# Mutating an antibody Fv against peptidyl-prolyl cis-trans isomerase C

This site on peptidyl-prolyl cis-trans isomerase C mixes greasy side chains with charged ones and exposed backbone. An antibody has to cover the nonpolar surface while giving the neighbouring polar groups partners to replace the water they lose.

Target sequence: MARASARHILVKTREEAEKLKQRLEKGEDFAVLAKKYSLCPSKKQGGDLGEFGPGQMVKAFDDVVFKKALLTIHGPVKTRFGFHLIQTLYRS

Starting Fv: VH: EVKLHQSGAELVNPGASVKISCKAPGYTSTNYTIEWVKQRPGHGLEWIGEILMNFRMKNYNEKFKDKATFTADTSSNTAYMQLSSLTSDDSAVYYCAKGFIRYWGQGTTVTVSS VL: DIELTQSPSSMYASLGERVTITCKASQDIGDELNWFQQKPGKSPKTLIYHATKLADGVPSRFSGSGSGQDYSLIISSLEFEDMGIYYCLQGAGIPLTFGGGTKLELK

A model of the two together, with the target as the first chain:
Amino acid sequence: MARASARHILVKTREEAEKLKQRLEKGEDFAVLAKKYSLCPSKKQGGDLGEFGPGQMVKAFDDVVFKKALLTIHGPVKTRFGFHLIQTLYRS
Amino acid sequence: EVKLHQSGAELVNPGASVKISCKAPGYTSTNYTIEWVKQRPGHGLEWIGEILMNFRMKNYNEKFKDKATFTADTSSNTAYMQLSSLTSDDSAVYYCAKGFIRYWGQGTTVTVSS
Amino acid sequence: DIELTQSPSSMYASLGERVTITCKASQDIGDELNWFQQKPGKSPKTLIYHATKLADGVPSRFSGSGSGQDYSLIISSLEFEDMGIYYCLQGAGIPLTFGGGTKLELK
């Protein structure tokens, strides 16, 4: 079974997500920004979602985690919950 | 196996309110959303809305925004839906679901008496 | 709202028959589509998620196909226990919406 580990930041608007992405690209700490700004309960763990399998997330999120490059900050990814910045840490 | 447990059947008077509970075995960062669904006898399924357990995000079907109110108690892993100003049209089975509607509760029957 | 049109609304089929139920969305829903089975007096049971993925504990005779706006649920060889009502659901847009259902009866 495929497994992946990822972390994310969920915010309400594309603009917020784009601003946070620029801050991450300038070297700010992902976990710190997640704890401060993310709307998801995973903010308490720095945005860390742990390890999970395919289908445990909505399709747009799932596609990033299982199909796109590891370690790169992807996004903004729109879902019905808002806009995500996603980093897949590993895939097996 | 994931088990969602909903509160028991309710028989209520018109104009009253009812509060339905939905308890799950611990919410994780990947299963933080509870969906609420209405089914009237012989009818299909209607999505009422959803709540993220952190209380910051709620999405309501516009049809139900003045009928349903979502709350949650994260310390007990329980989500709640309150239905207000009950009429006979509110008599239905109400389901909670999680995992982005992969796992369903057993349902709670609400009957609004005359 | 995103409308889901299920076809047929009801059908009869024989044991062992291949059964196909369709769900057409009013717009592209990006494979954010689930299929559910509901038997009388019971909660719905998820069969398929993300359009094509088999839910845990669901027999392999069930499969999902399609993309974009056009989706199908397939039962490769009908069993007696497969009678009931089948629904599709889209999760791409708010409000989430269900199809009208397809009642499957033994011929």

All structures, and every gain or loss in binding, were computed rather than measured. Numbering is sequential along each chain, not by an antibody scheme. Each mutant was built on, and compared with, the best design so far, called the parent.

## Mutant 1

Heavy-chain Thr30Ser, Asn31Phe and Met57Trp were combined with light-chain Gly93Thr. Thr30 had rested against target Leu49, Phe52 and Met57, and heavy-chain Met57 against target Leu39; the other two had no steady contact. Following these mutations, the complex showed improved predicted binding, and all four were carried forward.

Phe31 covered target Leu49 and Met57, and Trp57 met target Leu10, Cys40, Pro41 and Phe81, while Ser30 and Thr93 only grazed the surface. The new rings probably buried more nonpolar area, though no mutation was tested alone.

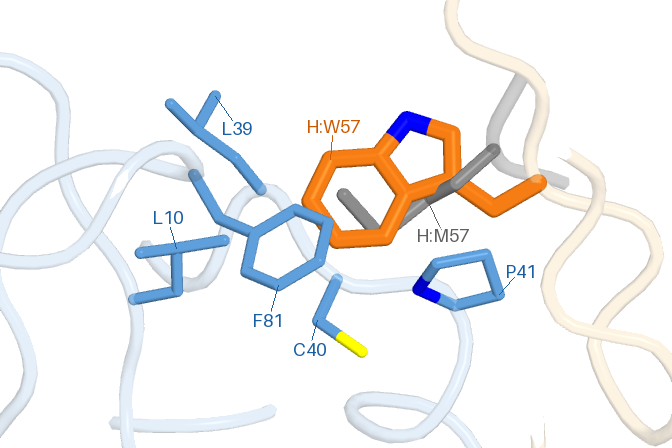
Heavy-chain Met57Trp is shown with the old side chain gray, the new one orange, and target Leu10, Leu39, Cys40, Pro41 and Phe81 blue. Throughout, dashed lines are the polar contacts of just the one model drawn; only those that persist from model to model count as bonds in the text.

## Mutant 2

Heavy-chain Glu50Asp shortened a CDR-H2 residue that had formed a salt bridge with target Arg80 and touched target Phe81. The mutant's modelled affinity seemed far lower than the parent's.

No reliable bound structure emerged. Aspartate keeps the charge but lacks one methylene, so the salt bridge probably depended on glutamate's reach.

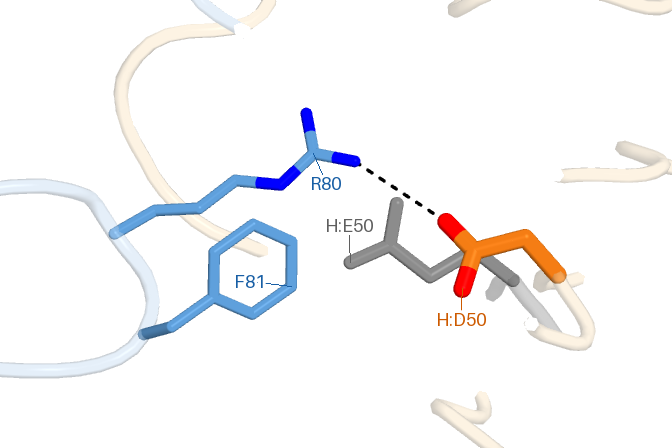
Heavy-chain Glu50Asp is shown beside target Arg80 and Phe81.

## Mutant 3

Heavy-chain Ser29Asp, Ser30Pro and Glu35Asp came with light-chain Ala92Ile. The serines had skimmed the target around Glu51, Glu35 had formed a salt bridge with target Arg80, and Ala92 had brushed target Thr79 and Arg80. With these applied, predicted binding was roughly maintained, and the parent was kept.

Asp29 hydrogen-bonded to target Gln56 and Pro30 lay against target Leu49 and Met57, but Asp35 hardly reached target Arg80. The gains may have offset the lost salt bridge.

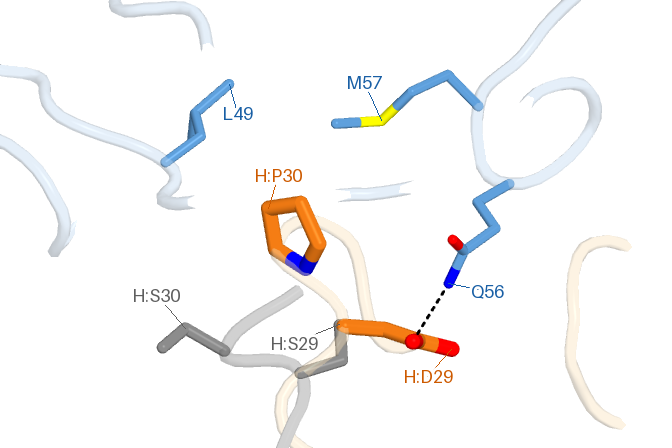
Heavy-chain Ser30Pro and Ser29Asp are shown with target Leu49, Gln56 and Met57.

## Mutant 4

Heavy-chain Ser29Asn was paired with light-chain Gly91Phe. Ser29 had grazed target Glu51, Phe52 and Gln56, while the backbone of Gly91, in CDR-L3, had hydrogen-bonded to target Arg80. When both were made, computed binding went down sharply.

The complex could not be modelled with confidence. A ring replacing glycine may have crowded target Arg80, although the pair was not separated.

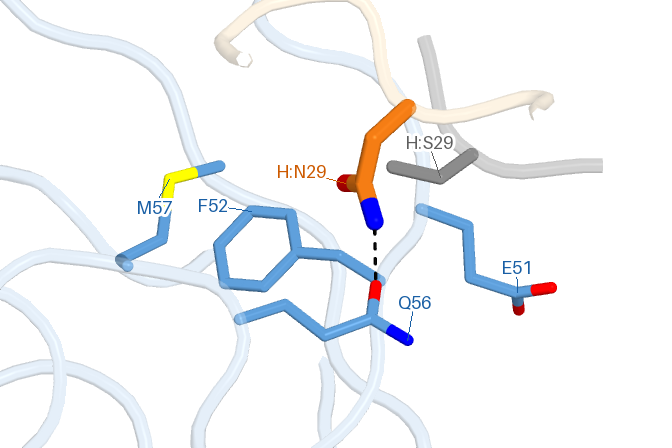
Heavy-chain Ser29Asn is shown with target Glu51, Phe52, Gln56 and Met57.

## Mutant 5

Heavy-chain Ser30Gly and Phe55Tyr joined light-chain Gly30Gln and Gly91Leu. Phe55 had covered target Pro41, Ser42 and Leu49, Gly91 had bonded to target Arg80, and the other two had made only glancing contact. Against the target, this mutant was predicted to be a far worse binder than the parent.

Its placement was uncertain. Added bulk at light-chain position 91 was again a suspect, but the other mutations could have contributed.

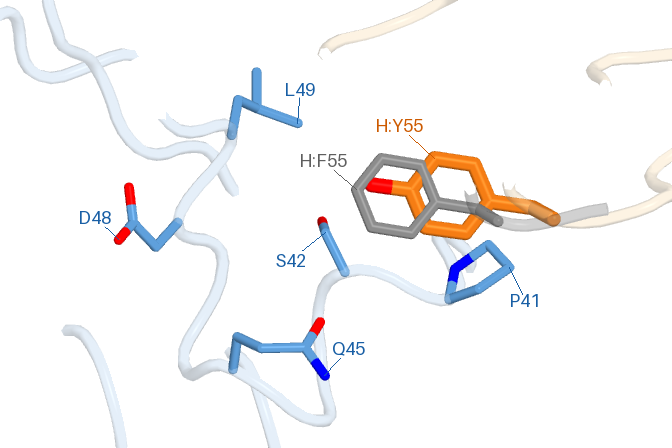
Heavy-chain Phe55Tyr is shown with target Pro41, Ser42, Gln45, Asp48 and Leu49.

## Mutant 6

Light-chain Ile94Tyr replaced a CDR-L3 residue that had leaned on target Arg80. It was tried alone; binding rose, per the model, and the mutation entered the parent.

Tyr94 still lay against target Arg80, and light-chain His50 regained a contact with target Gly55. An aromatic face can pair favorably with arginine's flat, positive guanidinium group, which may explain the gain despite such similar contacts.

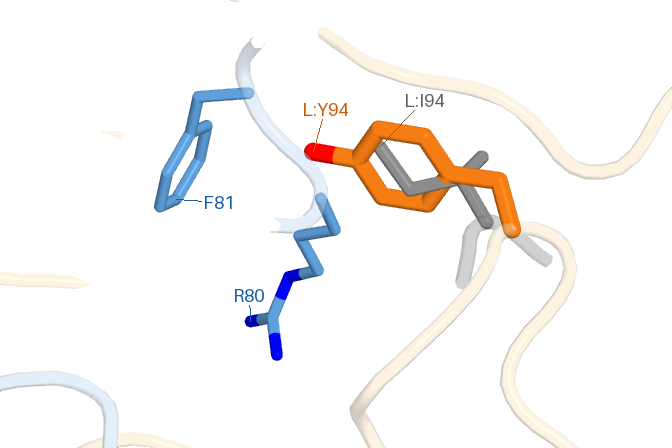
Light-chain Ile94Tyr is shown beside target Arg80 and Phe81.

## Mutant 7

Heavy-chain Phe55Trp enlarged a CDR-H2 ring that had sat on target Pro41 and Ser42. Following this mutation, the complex showed essentially unchanged computed binding, so Phe55 stayed.

Trp55 kept only target Pro41, and heavy-chain Phe31 lost its contact with target Leu49. The larger ring apparently found no additional useful surface.

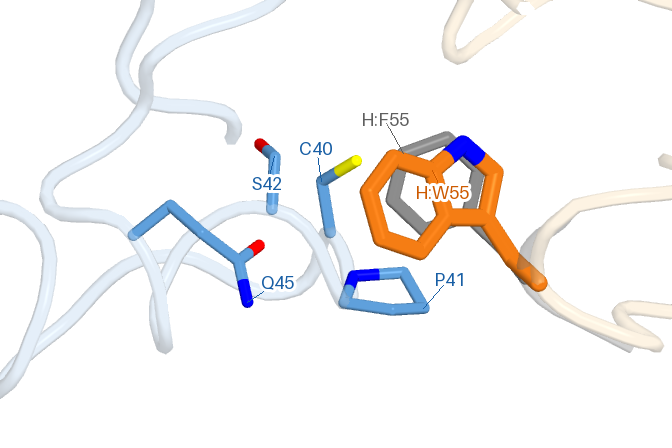
Heavy-chain Phe55Trp is shown with target Cys40, Pro41, Ser42 and Gln45.

## Mutant 8

Heavy-chain Ser30Thr and Glu35Ser accompanied light-chain Gly91Leu and Tyr94His. Ser30 had touched target Leu49 and hydrogen-bonded to its backbone; the other three had all engaged target Arg80. Predicted affinity appeared much lower than the parent's.

No dependable complex was obtained. Removing a charge, shrinking a ring and adding bulk at the glycine plausibly dismantled the pocket around that arginine.

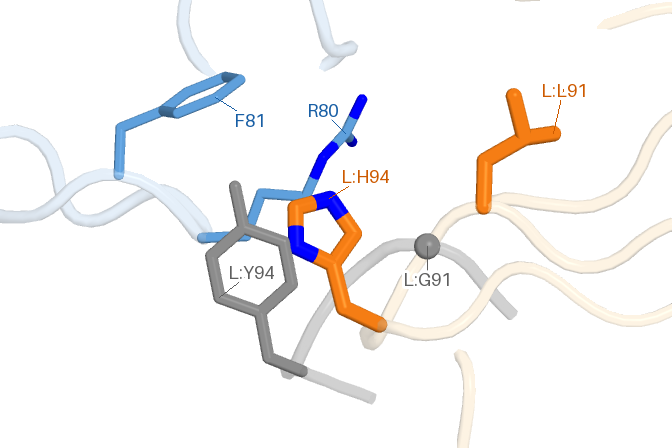
Light-chain Tyr94His and Gly91Leu are shown with target Arg80 and Phe81.

## Mutant 9

Heavy-chain Ser30Ile and Arg102Leu came with light-chain Glu32Asp and Tyr94Arg. Ser30, Arg102 and Glu32 had hydrogen-bonded to the target backbone at Leu49, Gly55 and Lys59 respectively, and Tyr94 had flanked target Arg80. With these applied, modelled binding was reduced.

Those hydrogen bonds disappeared, although Arg94 made one to the backbone of target Arg80. Light-chain Lys53 also came close to target Lys67. Lost bonds and neighbouring positive charges may together have outweighed the new bond.

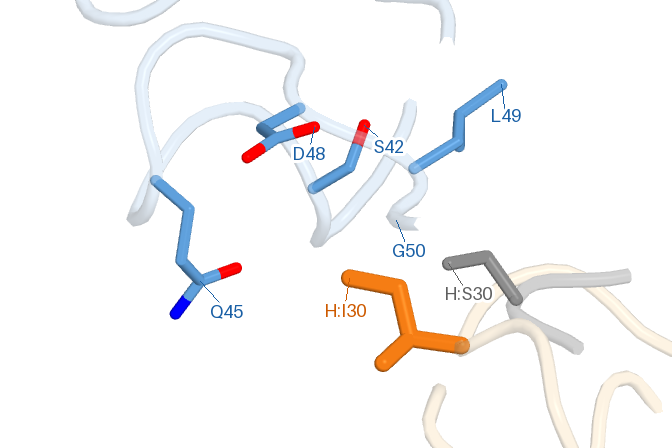
Heavy-chain Ser30Ile is shown with target Ser42, Gln45, Asp48, Leu49 and Gly50.

## Mutant 10

Heavy-chain Asn54Arg, in CDR-H2, was paired with heavy-chain Gly99Asp, in CDR-H3. Neither old residue had touched the target consistently. When both were made, predicted binding went up, and both passed into the parent.

Arg54 hydrogen-bonded to the backbone of target Leu49, while Asp99 brushed target Gln56. Further hydrogen bonds linked the heavy-chain Phe31 backbone to target Gln56, and light-chain Glu32 to the backbone of target Ala60. Arginine's reach and a small settling of the loops may both have helped; the credit could not be divided.

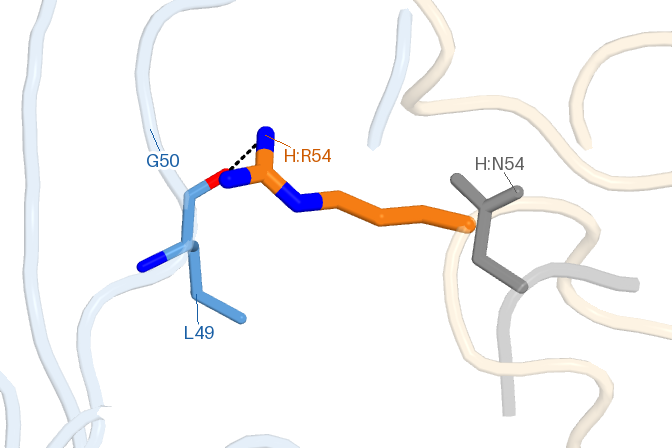
Heavy-chain Asn54Arg is shown beside target Leu49 and Gly50.

## Mutant 11

Heavy-chain Arg102Gln joined light-chain Glu32Gly, Ala92Val and Tyr94Ala. The target backbone had bonded to Arg102 at Gly55, to Glu32 at Lys59 and Ala60, and to Ala92 at Arg80; Tyr94 had covered target Arg80 and Phe81. For this target, the mutant was computed to be a much poorer binder than the parent.

No convincing binding mode remained. Trimming several contacting side chains probably removed too much of the interface at once.

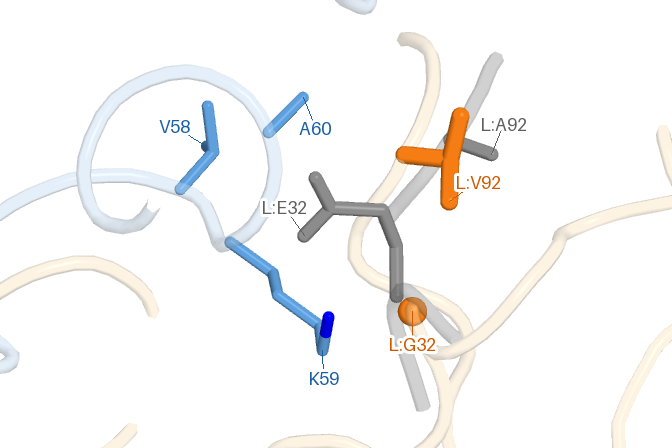
Light-chain Ala92Val and Glu32Gly are shown with target Val58, Lys59 and Ala60.

## Mutant 12

Heavy-chain Ser29Phe and Phe31Leu were combined with light-chain Glu32Asp and Tyr94Arg. Ser29 had been peripheral, Phe31 had covered target Leu49 and Met57, Glu32 had held target Val58 through Ala60, and Tyr94 had met target Arg80 and Phe81. The four were tried together; binding dropped steeply, per the model.

The new contacts could not be read reliably. Losing aromatic packing and shortening the glutamate were both plausible causes.

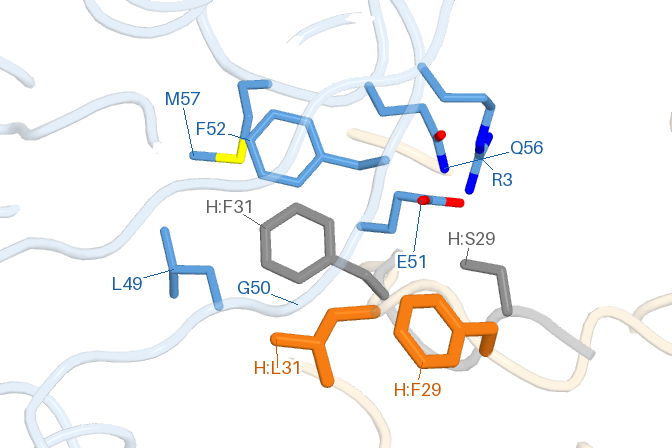
Heavy-chain Phe31Leu and Ser29Phe are shown with target residues including Leu49, Glu51, Gln56 and Met57.

## Mutant 13

Heavy-chain Ile101Leu was paired with light-chain Gly91Gln. Ile101 had made no steady contact, whereas Gly91 had bonded through its backbone to target Arg80. Following these mutations, the complex showed severely impaired predicted binding.

Leu101 stayed off the target and Gln91 kept the backbone bond, but target Arg80 lost its salt bridge to heavy-chain Glu35 and its backbone bond to light-chain Ala92. The added side chain may have disturbed the surrounding pocket, though an indirect effect of Leu101 was not excluded.

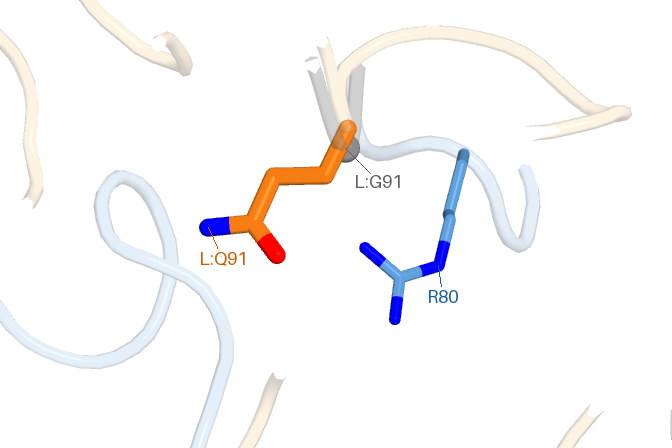
Light-chain Gly91Gln is shown beside target Arg80.

## Mutant 14

Heavy-chain Arg102Asn came with light-chain Glu32Phe. Arg102 had bonded to the target backbone at Gly55, and Glu32 at Lys59 and Ala60. Computed affinity seemed far below the parent's.

The bound arrangement was unresolved. Asparagine is much shorter than arginine and a phenyl ring cannot replace a carboxylate's hydrogen bonds, so both anchors were probably lost.

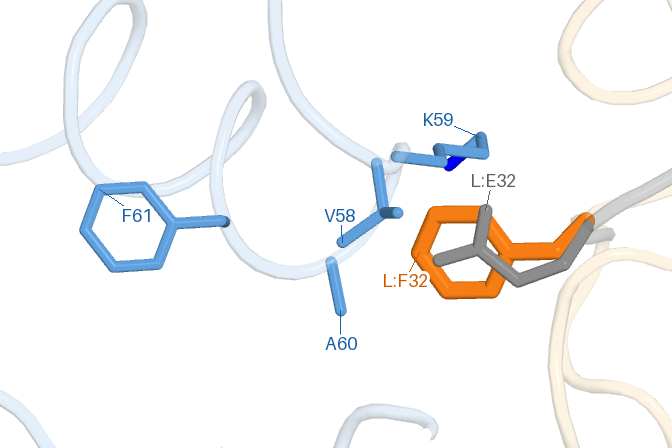
Light-chain Glu32Phe is shown with target Val58, Lys59, Ala60 and Phe61.

## Mutant 15

Heavy-chain Arg102His accompanied light-chain Tyr94Leu. Arg102 had held target Gly55, and Tyr94 had spanned target Arg80 and Phe81. Toward the target, this mutant was expected to be a far weaker binder than the parent.

His102 merely grazed target Gly55, and Leu94 kept target Arg80 but not Phe81. Light-chain Glu32 and Ala92 lost their bonds to target Ala60 and Arg80 respectively, suggesting that the loosening spread beyond the mutated positions.

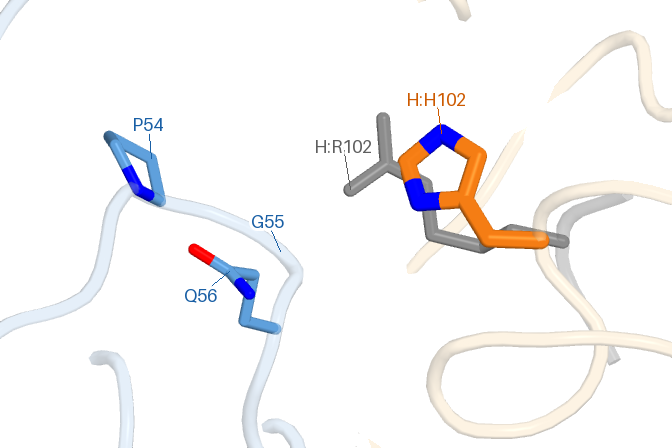
Heavy-chain Arg102His is shown with target Pro54, Gly55 and Gln56.

## Mutant 16

Heavy-chain Phe31Leu, Phe55Trp and Arg102Leu joined light-chain Tyr94Arg. On the target, Phe31 had contacted Leu49, Gln56 and Met57; Phe55 had covered Pro41, Ser42 and Leu49; Arg102 had held Gly55; and Tyr94 had met Arg80 and Phe81. With all four applied, predicted binding was greatly reduced.

No trustworthy structure resulted. Phe55Trp had been neutral in an earlier parent, so the other three were the likelier causes.

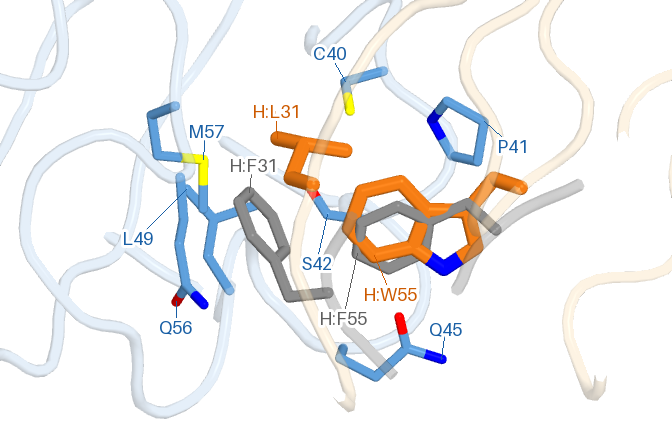
Heavy-chain Phe55Trp and Phe31Leu are shown with target residues including Pro41, Ser42, Leu49 and Met57.

## The final design and what the target favored

Mutant 10 was the overall best, carrying heavy-chain Thr30Ser, Asn31Phe, Asn54Arg, Met57Trp and Gly99Asp with light-chain Gly93Thr and Ile94Tyr. It was predicted to bind far better than the starting Fv, and its interface was modelled with moderate confidence.

Final Fv: VH: EVKLHQSGAELVNPGASVKISCKAPGYTSSFYTIEWVKQRPGHGLEWIGEILMRFRWKNYNEKFKDKATFTADTSSNTAYMQLSSLTSDDSAVYYCAKDFIRYWGQGTTVTVSS VL: DIELTQSPSSMYASLGERVTITCKASQDIGDELNWFQQKPGKSPKTLIYHATKLADGVPSRFSGSGSGQDYSLIISSLEFEDMGIYYCLQGATYPLTFGGGTKLELK

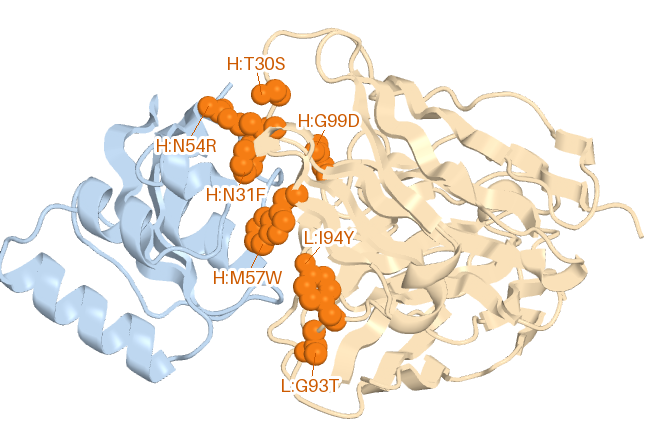
The final complex is shown with the target pale blue, the Fv pale orange and the mutated side chains as orange spheres.

The predictions favored a fitted pocket for target Arg80: glutamates at heavy-chain 35 and 50, tyrosine at light-chain 94, and backbone hydrogen bonds from light-chain Gly91 and Ala92. They favored aromatic rings at heavy-chain 31, 55 and 57, alongside the unmutated heavy-chain Phe100, over the nonpolar surface of target Pro41, Leu49, Met57 and Phe81. The target's exposed backbone suited long polar side chains, namely heavy-chain Arg54 and Arg102 and light-chain Glu32.

The clearest change to avoid was shortening heavy-chain Glu50. Every mutant that replaced light-chain Gly91, Glu32 or Tyr94, or heavy-chain Phe31 or Arg102, was also predicted to bind worse, although those mutations always came with others. Heavy-chain 29 and 30 appeared more forgiving. Overall, the predictions favored adding aromatic cover and polar reach while leaving the pocket around target Arg80 uncrowded.